The binder covered a loop-rich surface of a DNA-deoxyinosine glycosylase from Mycoplasmatota, with short stretches of helix at its edges.

Target sequence: MERLTHGFPPLVRTHSTILILGSFPSVKSRESAFFYMHPQNKFWRILTDVYGDDFVGADIDAKTALLFKHGLALYDVVEACAIHGSGDASIRNVVPSDLEKIMAGTGIRKIVINGAKAWQLFQKYDAAYLAIAVPLPSTSPANAAMPYDTLLERWKQALSID

Starting sequence of the 71-residue minibinder: SAEELLEEIMEVAEESEDYEDLYEKLRERGYDLGELGEKLKEAADELNDSDAEELYYEFKKFKKENPDFFQ

Structure prediction before any mutation:
């Protein structure tokens, strides 16, 4: 059985305080070996509007530096999955990410979940962390349900520092 | 192809006010909404793409919540 792996490492530092999780990288993101690289994904625009730094105009190294500047860590719920599923639903022999390992030695005290699919998988595989997790509407261009300003407000509230 | 389908639907979604508007625009472009769910599932399975998975999930949710729309 062939498996598709995530393909690039978590972005995390000891000073990270918020972990942001999606489900698994899009084709465009896997091609770029970086997070949220589909041109229409609103993730980098949202971070720009929340923090005031130009995440959108930044290259990959600069995006990474800006993430760490604001105490953010990035990864996804799925580490690997089957390339050819058996036709059952969206779950295809998922190998979940090791959140204990990712969070070890960090200050992460909040997990933000990007999208409904990521939230479904998180509840299934990472139930131990539910007390610090907040589900959010997807930044994907596939999310037709929410005007940008509403999406931004939801993300801004979740990413706010107390 | 699955990737071409995904990209077209996401471009229409960007121009849409909500999912009802999206599916109406897709119908106007000749999509058979009765078959769209299977096409989205096949695209999600073929591509292992998070955007395709989101489209399929949201289609199922919309269909469950709005059965009369698909009459």
């Amino acid at each position: 059985m062939e498996r598709l792996t995530h393909g690039f490492p978590p972005l995390v530092r000891t000073h990270s305080t918020i972990l942001i999780l999606g489900s698994f990288p899009s084709v465009k993101s896997r091609e770029s070996a970086f997070f949220y690289m589909h041109p229409q994904n609103k993730f980098w625009r949202i971070l720009t509007d929340v923090y005031g730094d130009d995440f959108v105009g930044a290259d990959i190294d600069a995006k990474t530096a800006l993430l760490f500047k604001h105490g953010l860590a990035l990864y996804d719920v799925v580490e690997a999955c089957a390339i050819h599923g058996s036709g059952d639903a969206s779950i295809r022999n998922v190998v979940p990410s090791d959140l204990e390992k990712i969070m070890a030695g960090t200050g992460i005290r909040k997990i933000v979940i990007n999208g409904a699919k990521a939230w479904q998988l998180f509840q299934k595989y990472d139930a131990a962390y539910l007390a610090i997790a907040v589900p959010l509407p997807s930044t994907s261009p596939a999310n037709a349900a929410m005007p940008y300003d509403t999406l931004l407000e939801r993300w801004k509230q979740a990413l706010s520092i107390d | 192809s699955a990737e071409e389908l995904l990209e077209e639907i996401m471009e229409v979604a960007e121009e849409s006010e909500d999912y009802e508007d999206l599916y109406e625009k897709l119908r106007e472009r000749g999509y058979d909404l009765g078959e769209l769910g299977e096409k989205l599932k096949e695209a999600a399975d073929e591509l292992n793409d998070s955007d395709a998975e989101e489209l399929y999930y949201e289609f199922k949710k919309f269909k469950k919540e709005n059965p009369d729309f698909f009459q």

On the target, this surface included Phe24 to Glu31, His38 and Gln40, a helix bearing Ala116 and Lys117, and the loop from Ser138 to Ala145. All structures and outcomes here came from computation, and none was checked by experiment. Each trial edited the parent, meaning the best design so far.

## Trial 1: E11D/E14K/L22V

Probably, E11D/E14K/L22V left the binder holding the target far less tightly, as modelled. The binder's Glu14, in helix 1, had hydrogen-bonded to target Gln40 and formed a salt bridge with Lys42, while Glu11 and Leu22 only grazed the target. The variant had no reliable pose. Placing lysine near Lys42 may have turned attraction into repulsion, though no edit was isolated.

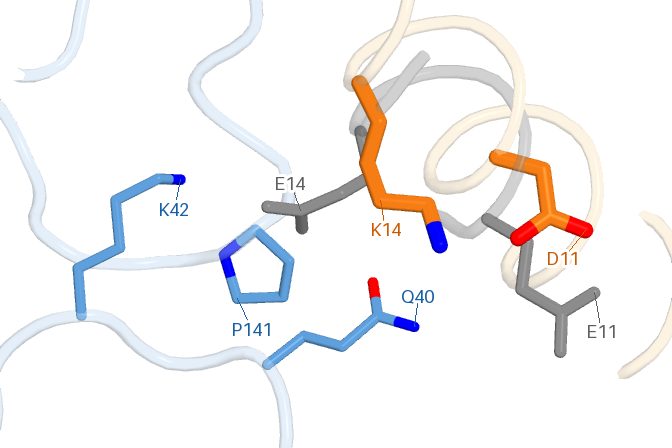
E14K and E11D near target Gln40, Lys42 and Pro141, with old side chains gray, new ones orange and target residues blue. Here and below, any dashes link polar atoms that lie close in one sampled model; the text counts only contacts that most of the models share.

## Trial 2: E54D/E58M

If tested, E54D/E58M was expected to come out behind the parent. In binder helix 4, Glu54 had rested against target Ser138 and Ala142, and Glu58 had brushed Ala116. No dependable binding arrangement emerged. Aspartate, one carbon shorter, may have fallen short of the loop, but methionine could also have contributed.

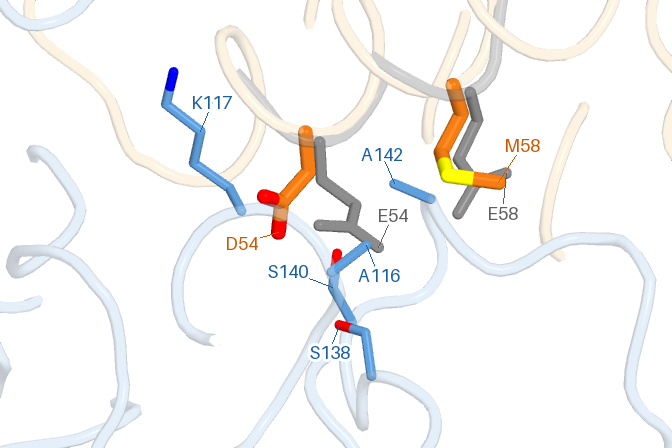
E54D and E58M near target Ala116, Ser138 and Ala142.

## Trial 3: E3L/A13W

Status of E3L/A13W: predicted affinity greatly diminished versus the parent. Binder Glu3 had sat near the like-charged target Glu31, and Ala13 had lightly touched Pro141 and Ala144. The variant could not be placed with confidence. Any relief from removing the charge may have been outweighed by tryptophan crowding the loop.

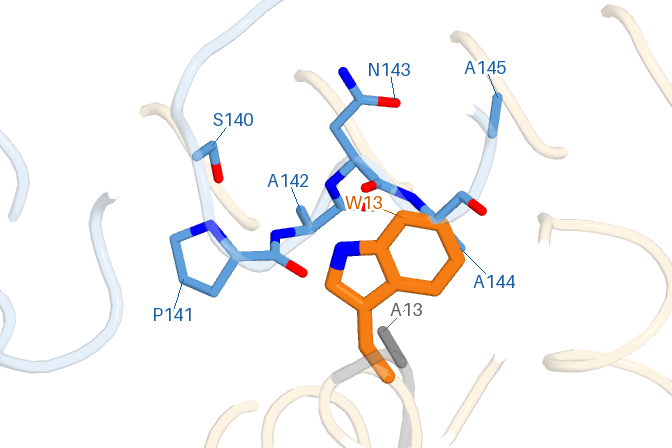
A13W, overlaid on the parent's pose, by target Pro141 and Ala144.

## Trial 4: A44S/E58Y

A44S/E58Y probably left the modelled binding about as tight as before. Binder position 44 made no lasting contact as either residue. Tyr58 reached further than glutamate, lying against target Ser138 and Asn143 and hydrogen-bonding to the Ser138 backbone. Binder Glu54 gained contacts with Gly115 and Ala116, but Glu7 lost its salt bridge to Lys28 and hydrogen bond to His38. Gains and losses may have cancelled, and the parent was kept.

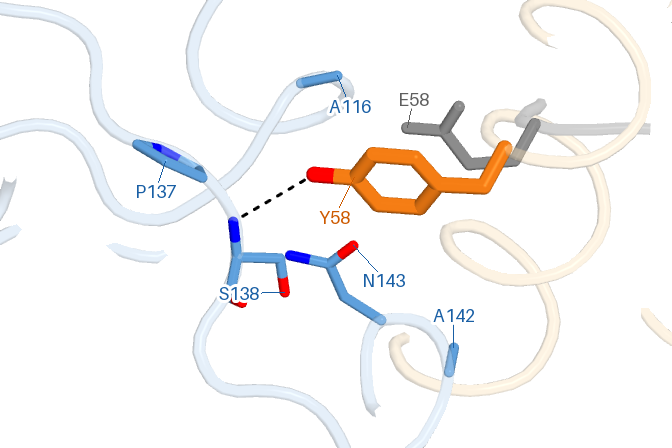
E58Y near target Ala116, Ser138 and Asn143.

## Trial 5: E7L/E14R/S50V

In a test, E7L/E14R/S50V was predicted to fall far behind the parent. Binder Glu7 had engaged target Lys28 and His38, Glu14 had paired with Lys42, and Ser50 had hydrogen-bonded to the backbone of Phe24 and Ser26. No trustworthy pose remained. Leucine and valine side chains cannot hydrogen-bond, and arginine reversed a charge, so any of the three could have mattered.

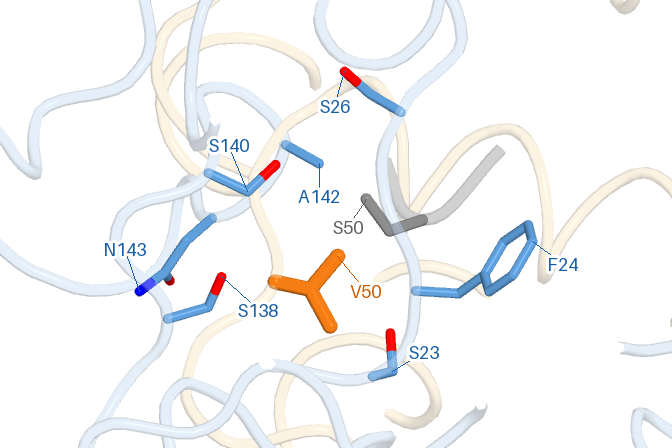
S50V, overlaid on the parent's pose, by target Phe24 and Ser26.

## Trial 6: Y19A/N48D/D49Y

Status of Y19A/N48D/D49Y: computed affinity sharply reduced from the parent. Tyr19, in binder helix 2, had lain along target Asn143 to Ala145 and hydrogen-bonded to the backbone of Ala142 and Ala144. In the binder's loop before helix 4, Asn48 had met target Leu4 and Arg30, and Asp49 had met Ser26 and Val27. The variant's placement was uncertain, plausibly because two separate footholds were disturbed together.

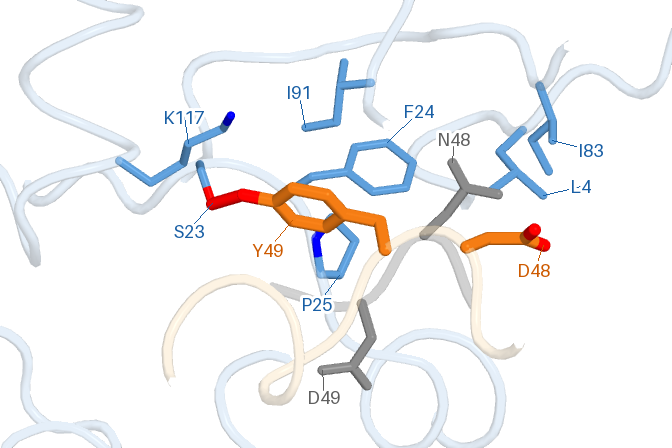
D49Y and N48D near target Leu4, Phe24 and Pro25.

## Trial 7: A13V/E53I/Y57H

A13V/E53I/Y57H likely left the binder attached less tightly, by prediction. Binder Glu53 and Tyr57 had leaned on target Lys117 and Ala116 respectively, while Ala13 skirted Pro141. The pose was no longer dependable. Isoleucine removed a negative charge beside a lysine, and histidine offered a smaller, more polar ring, but their effects could not be separated from the valine's.

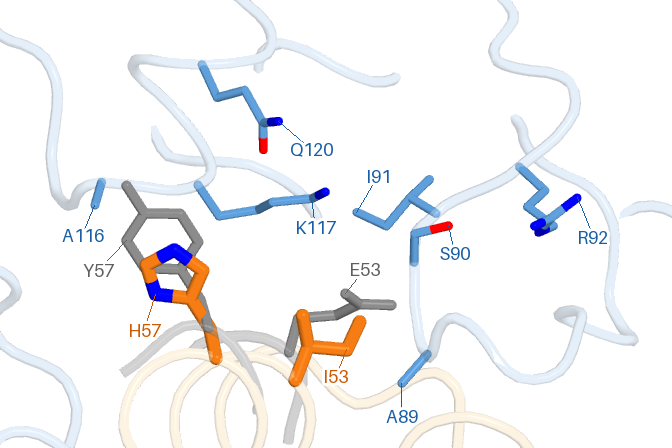
E53I and Y57H near target Ile91, Ala116 and Lys117.

## Trial 8: L22A/L47I/D51F

If tested, L22A/L47I/D51F was expected to finish well behind the parent. Binder Asp51 had hydrogen-bonded to target Ser140, the Leu47 backbone had bonded to Arg30, and Leu22 had just reached Ala144. No credible pose was found. Phenylalanine perhaps fitted poorly in a polar spot, and the leucine edits may have loosened the binder's own packing.

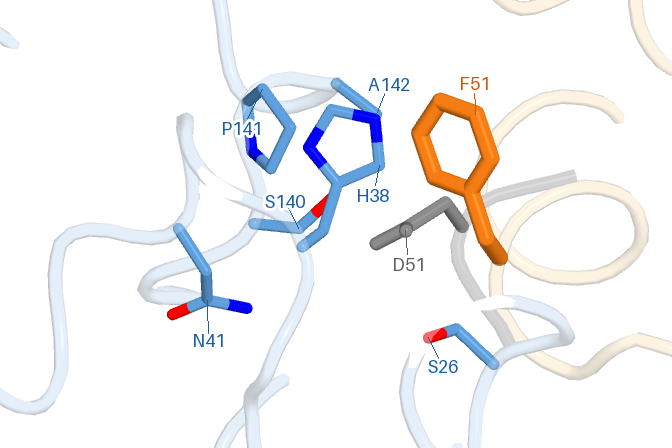
D51F, overlaid on the parent's pose, by target His38, Asn41 and Ser140.

## Trial 9: E11S/D51H

Status of E11S/D51H: predicted affinity much lower than the parent's. Again the complex was poorly defined. Binder Glu11 had made only glancing contact with target Gln40, so replacing Asp51, the partner of Ser140, was the likelier cause. Even a polar ring may have been too bulky there.

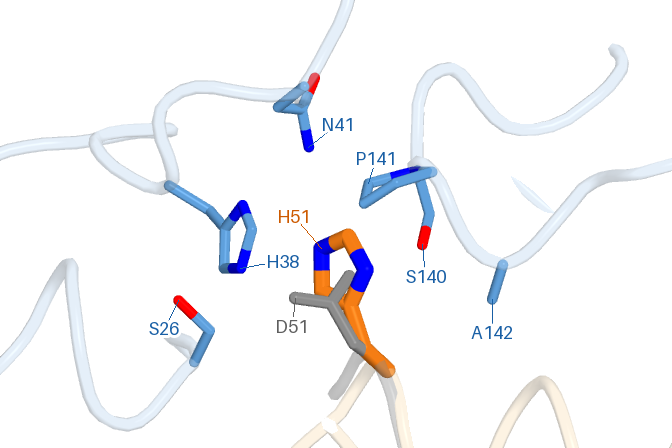
D51H, overlaid on the parent's pose, by target Ser26, His38 and Ser140.

## Trial 10: M10L/N48G/Y57F

Probably, M10L/N48G/Y57F left the binder gripping the target far more tightly, as modelled. Binder Leu10 kept methionine's packing against target His38, Pro141 and Ala142 and added a backbone hydrogen bond to Gln40. Gly48 gave up contact with Leu4 but kept the backbone bond to Arg30, and Phe57 still covered Ala116.

Elsewhere, binder Lys41 met target Asp88, and Glu53 and Glu54 gained hydrogen bonds to Ser90 and Ser138 respectively, while Glu7 lost its salt bridge to Lys28. Leucine's lower flexibility and glycine's freedom to turn may have helped the helices settle, though no edit could be credited alone. This design became the parent.

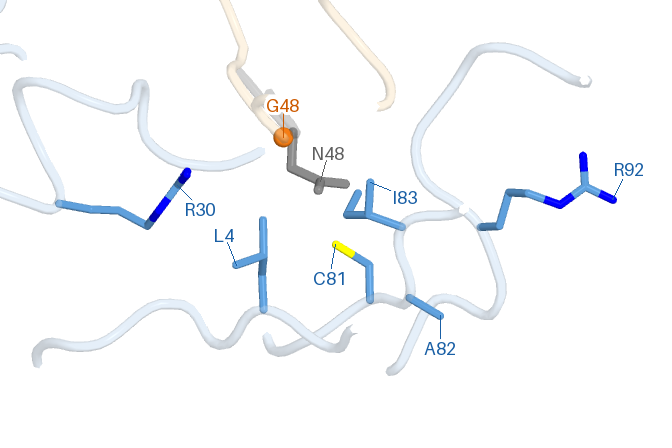
N48G near target Leu4, Arg30 and Ile83.

## Trial 11: E14T/E53D

Put to a test, E14T/E53D was predicted to come out ahead of the parent. Binder Thr14 lost glutamate's hydrogen bond to target Gln40 but nestled against both Gln40 and Pro141. Asp53 kept the salt bridge to Lys117 while giving up packing there and the bond to Ser90. Threonine's methyl group may have suited the proline ring, and the shorter acid evidently still reached the lysine. Both edits passed into the new parent.

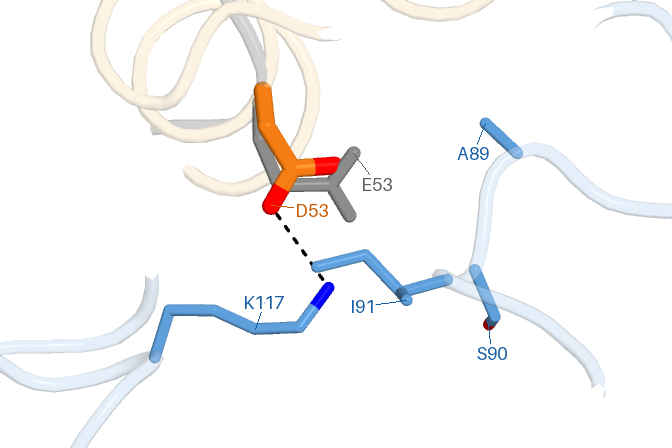
E53D near target Ser90 and Lys117.

## Trial 12: E17S/D18N/A44V

Status of E17S/D18N/A44V: modelled affinity far below the parent's. Binder loop residues Glu17 and Asp18 had only brushed target Ala144, and Ala44 had made no regular contact. These contacts did not explain why the variant lacked a reliable pose, and an effect on the binder's own fold was possible.

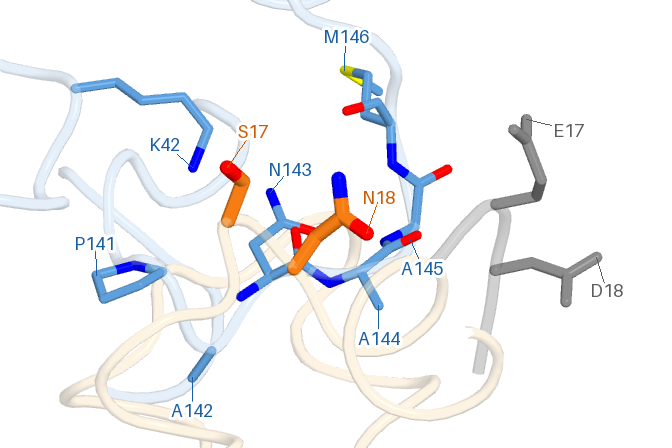
E17S and D18N, overlaid on the parent's pose, by target Ala144 and Ala145.

## Trial 13: E46Q/D51E

E46Q/D51E probably made binding much weaker, by prediction. Binder Glu46 had rested on target His84 and bonded to it through the backbone, whereas Gln46 only grazed Ile83. Glu51 kept the bond to Ser140 and added contacts with His38 and Asn41. However, binder Thr14 left Pro141, Asp53 lost Lys117, and Glu54 traded its Ser138 bond for packing on Ser140. The longer acid may have nudged the binder out of register. The parent stayed.

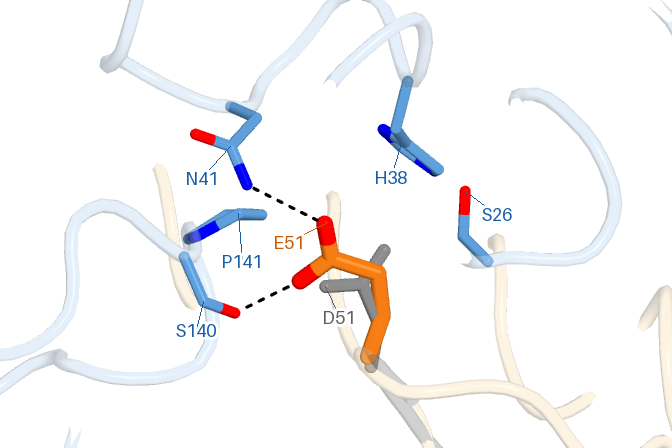
D51E near target His38, Asn41 and Ser140.

## Trial 14: E54H/F57Y

If tested, E54H/F57Y was expected to trail the parent by a wide margin. Binder His54 touched target Ala142 and Asn143 but lacked glutamate's hydrogen bond to Ser138. Tyr57 did not hold phenylalanine's contacts with Ala116 and Lys117, and Thr14 slipped off Pro141. Tyrosine had reached Ala116 in the starting design, so its hydroxyl alone seemed an incomplete explanation.

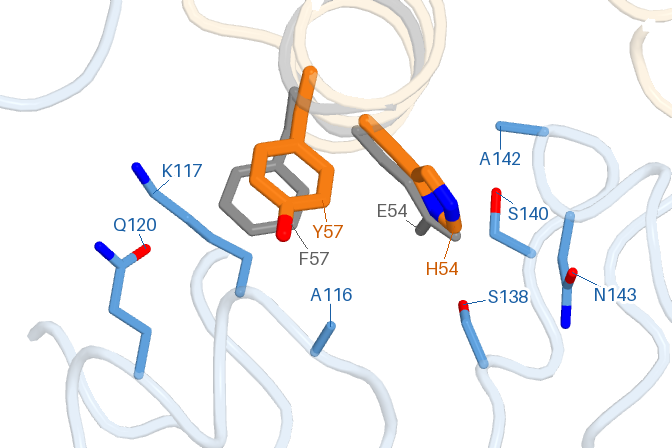
E54H and F57Y near target Ala116, Lys117, Ser138 and Ala142.

## Trial 15: T14S/D53S

Status of T14S/D53S: predicted affinity diminished versus the parent. Binder Ser14 hydrogen-bonded to target Gln40 but, lacking threonine's methyl group, no longer packed against Gln40 or Pro141. Ser53 lost the salt bridge to Lys117 and found no other partner. One new hydrogen bond apparently could not repay both losses.

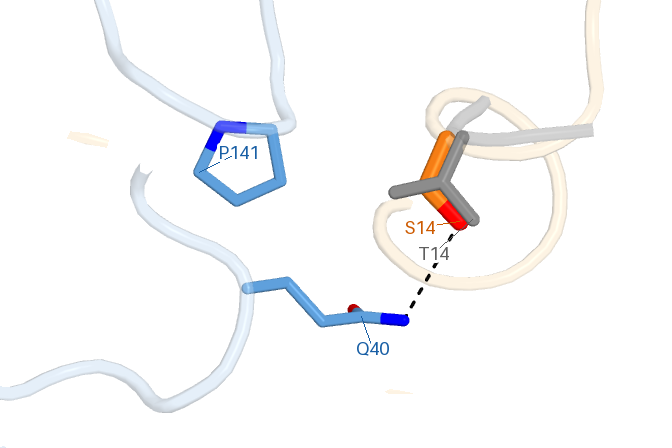
T14S near target Gln40 and Pro141.

## Trial 16: L10V/K41P

Probably, L10V/K41P left the modelled complex far less tightly bound. Binder Val10 kept contact with target Pro141 and Ala142 but missed His38. Pro41 lost lysine's bond to the Gly87 backbone and its packing on Asp88, and may have distorted helix 3. The binder shifted, with Asp18 and Tyr19 reaching Pro147 and Met146 respectively, while Glu7 lost its His38 bond and Thr14 left Gln40.

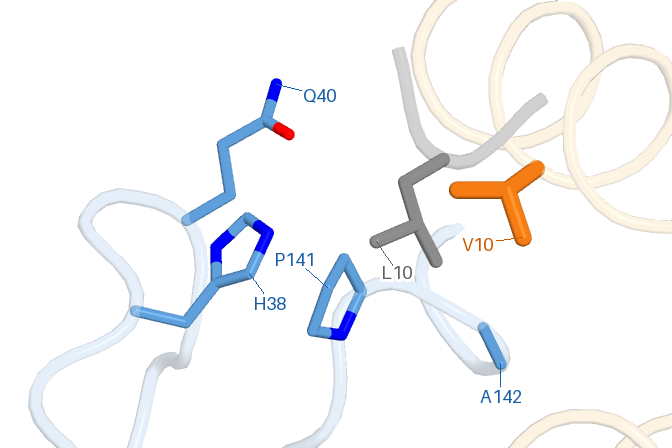
L10V near target His38, Pro141 and Ala142.

## Trial 17: Y19W/D53A

In a test, Y19W/D53A was predicted to land far behind the parent. Binder Trp19 covered target Ala142 to Ala145 but made neither of tyrosine's backbone hydrogen bonds. Ala53 touched Ile91 instead of pairing with Lys117. Extra packing by binder Ala13 and Leu22, and a salt bridge from Asp45 to target Arg92, apparently did not replace those polar anchors.

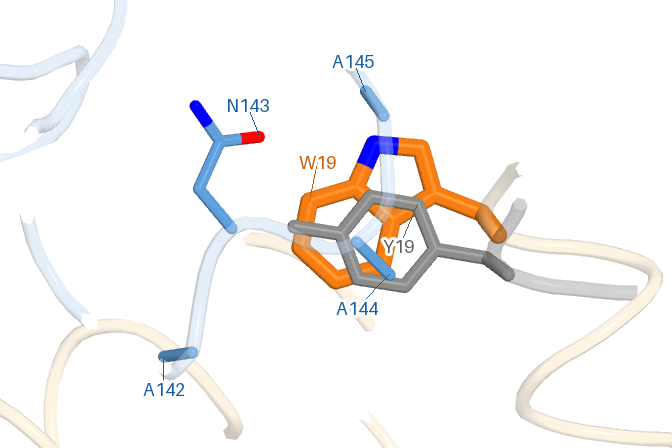
Y19W along target Ala142, Asn143, Ala144 and Ala145.

## Trial 18: T14S/S50M

Status of T14S/S50M: computed affinity greatly reduced from the parent. Binder Thr14 had packed against target Gln40 and Pro141, and Ser50 had bonded to the backbone of Phe24 and Ser26. No convincing pose was obtained. Ser14 had allowed one in trial 15, so suspicion fell on methionine, a long nonpolar side chain replacing a small hydroxyl-bearing one.

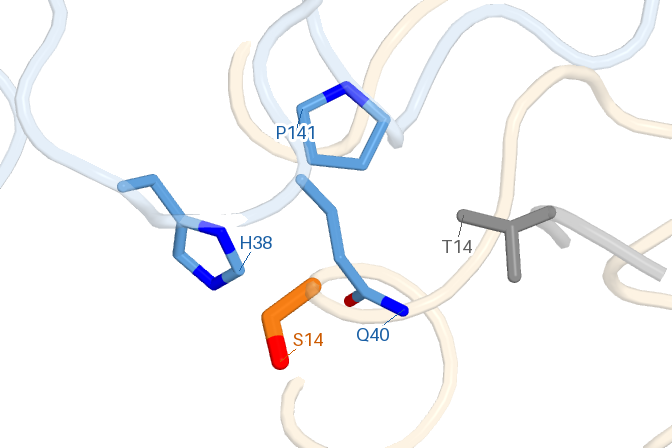
T14S, overlaid on the parent's pose, by target His38, Gln40 and Pro141.

## Trial 19: G48N/S50D

G48N/S50D probably left binding less tight, as predicted. Binder Asn48 regained contact with target Leu4 and kept the backbone bond to Arg30. Asp50 bonded to Ser23 instead of the Phe24 and Ser26 backbone. A carboxylate cannot donate a hydrogen bond as serine does, which may explain the switch, although losing glycine could also have cost something.

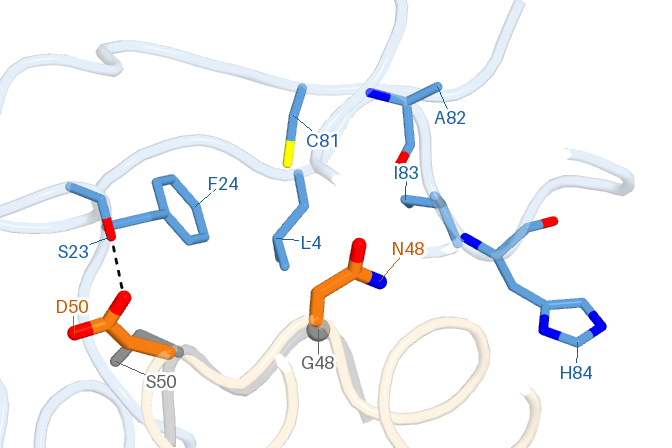
G48N and S50D near target Leu4, Ser23 and Phe24.

## What the target wanted

The best design came from trial 11 and carried M10L/E14T/N48G/E53D/Y57F. It had a confidently modelled interface and was predicted to bind far better than the start.

Final sequence: SAEELLEEILEVATESEDYEDLYEKLRERGYDLGELGEKLKEAADELGDSDADELYFEFKKFKKENPDFFQ

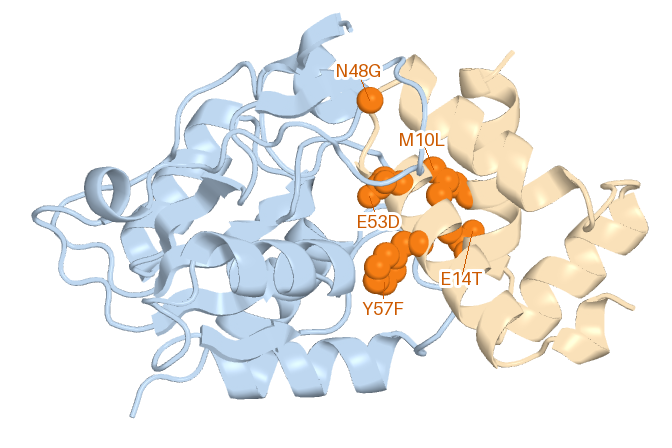
The final complex, with the target pale blue, the binder pale orange and side chains that differ from the start as orange spheres.

The predictions favored medium-sized side chains around target Pro141, with binder Leu10 also reaching His38 and Thr14 reaching Gln40. They favored Tyr19 for both covering the Ala142 to Ala145 stretch and bonding to its backbone. In helix 4, they favored a small hydroxyl at 50 for the Phe24 and Ser26 backbone, a short acid at 51 for Ser140, an acid at 53 for Lys117, glutamate at 54 for Ser138, and phenylalanine at 57 over Ala116. Binder Glu7, Lys41, Glu46 and the Leu47, Gly48 and Asp49 turn supplied further anchors.

The predictions argued against positive charge at 14, larger side chains at 50 or 51, shortening Leu10, proline in helix 3, and giving up the hydrogen bonds of Tyr19 or the charge at 53. Extra contacts did not ensure tighter predicted binding when established ones were lost. Because every trial combined edits, each single-position preference remained an inference.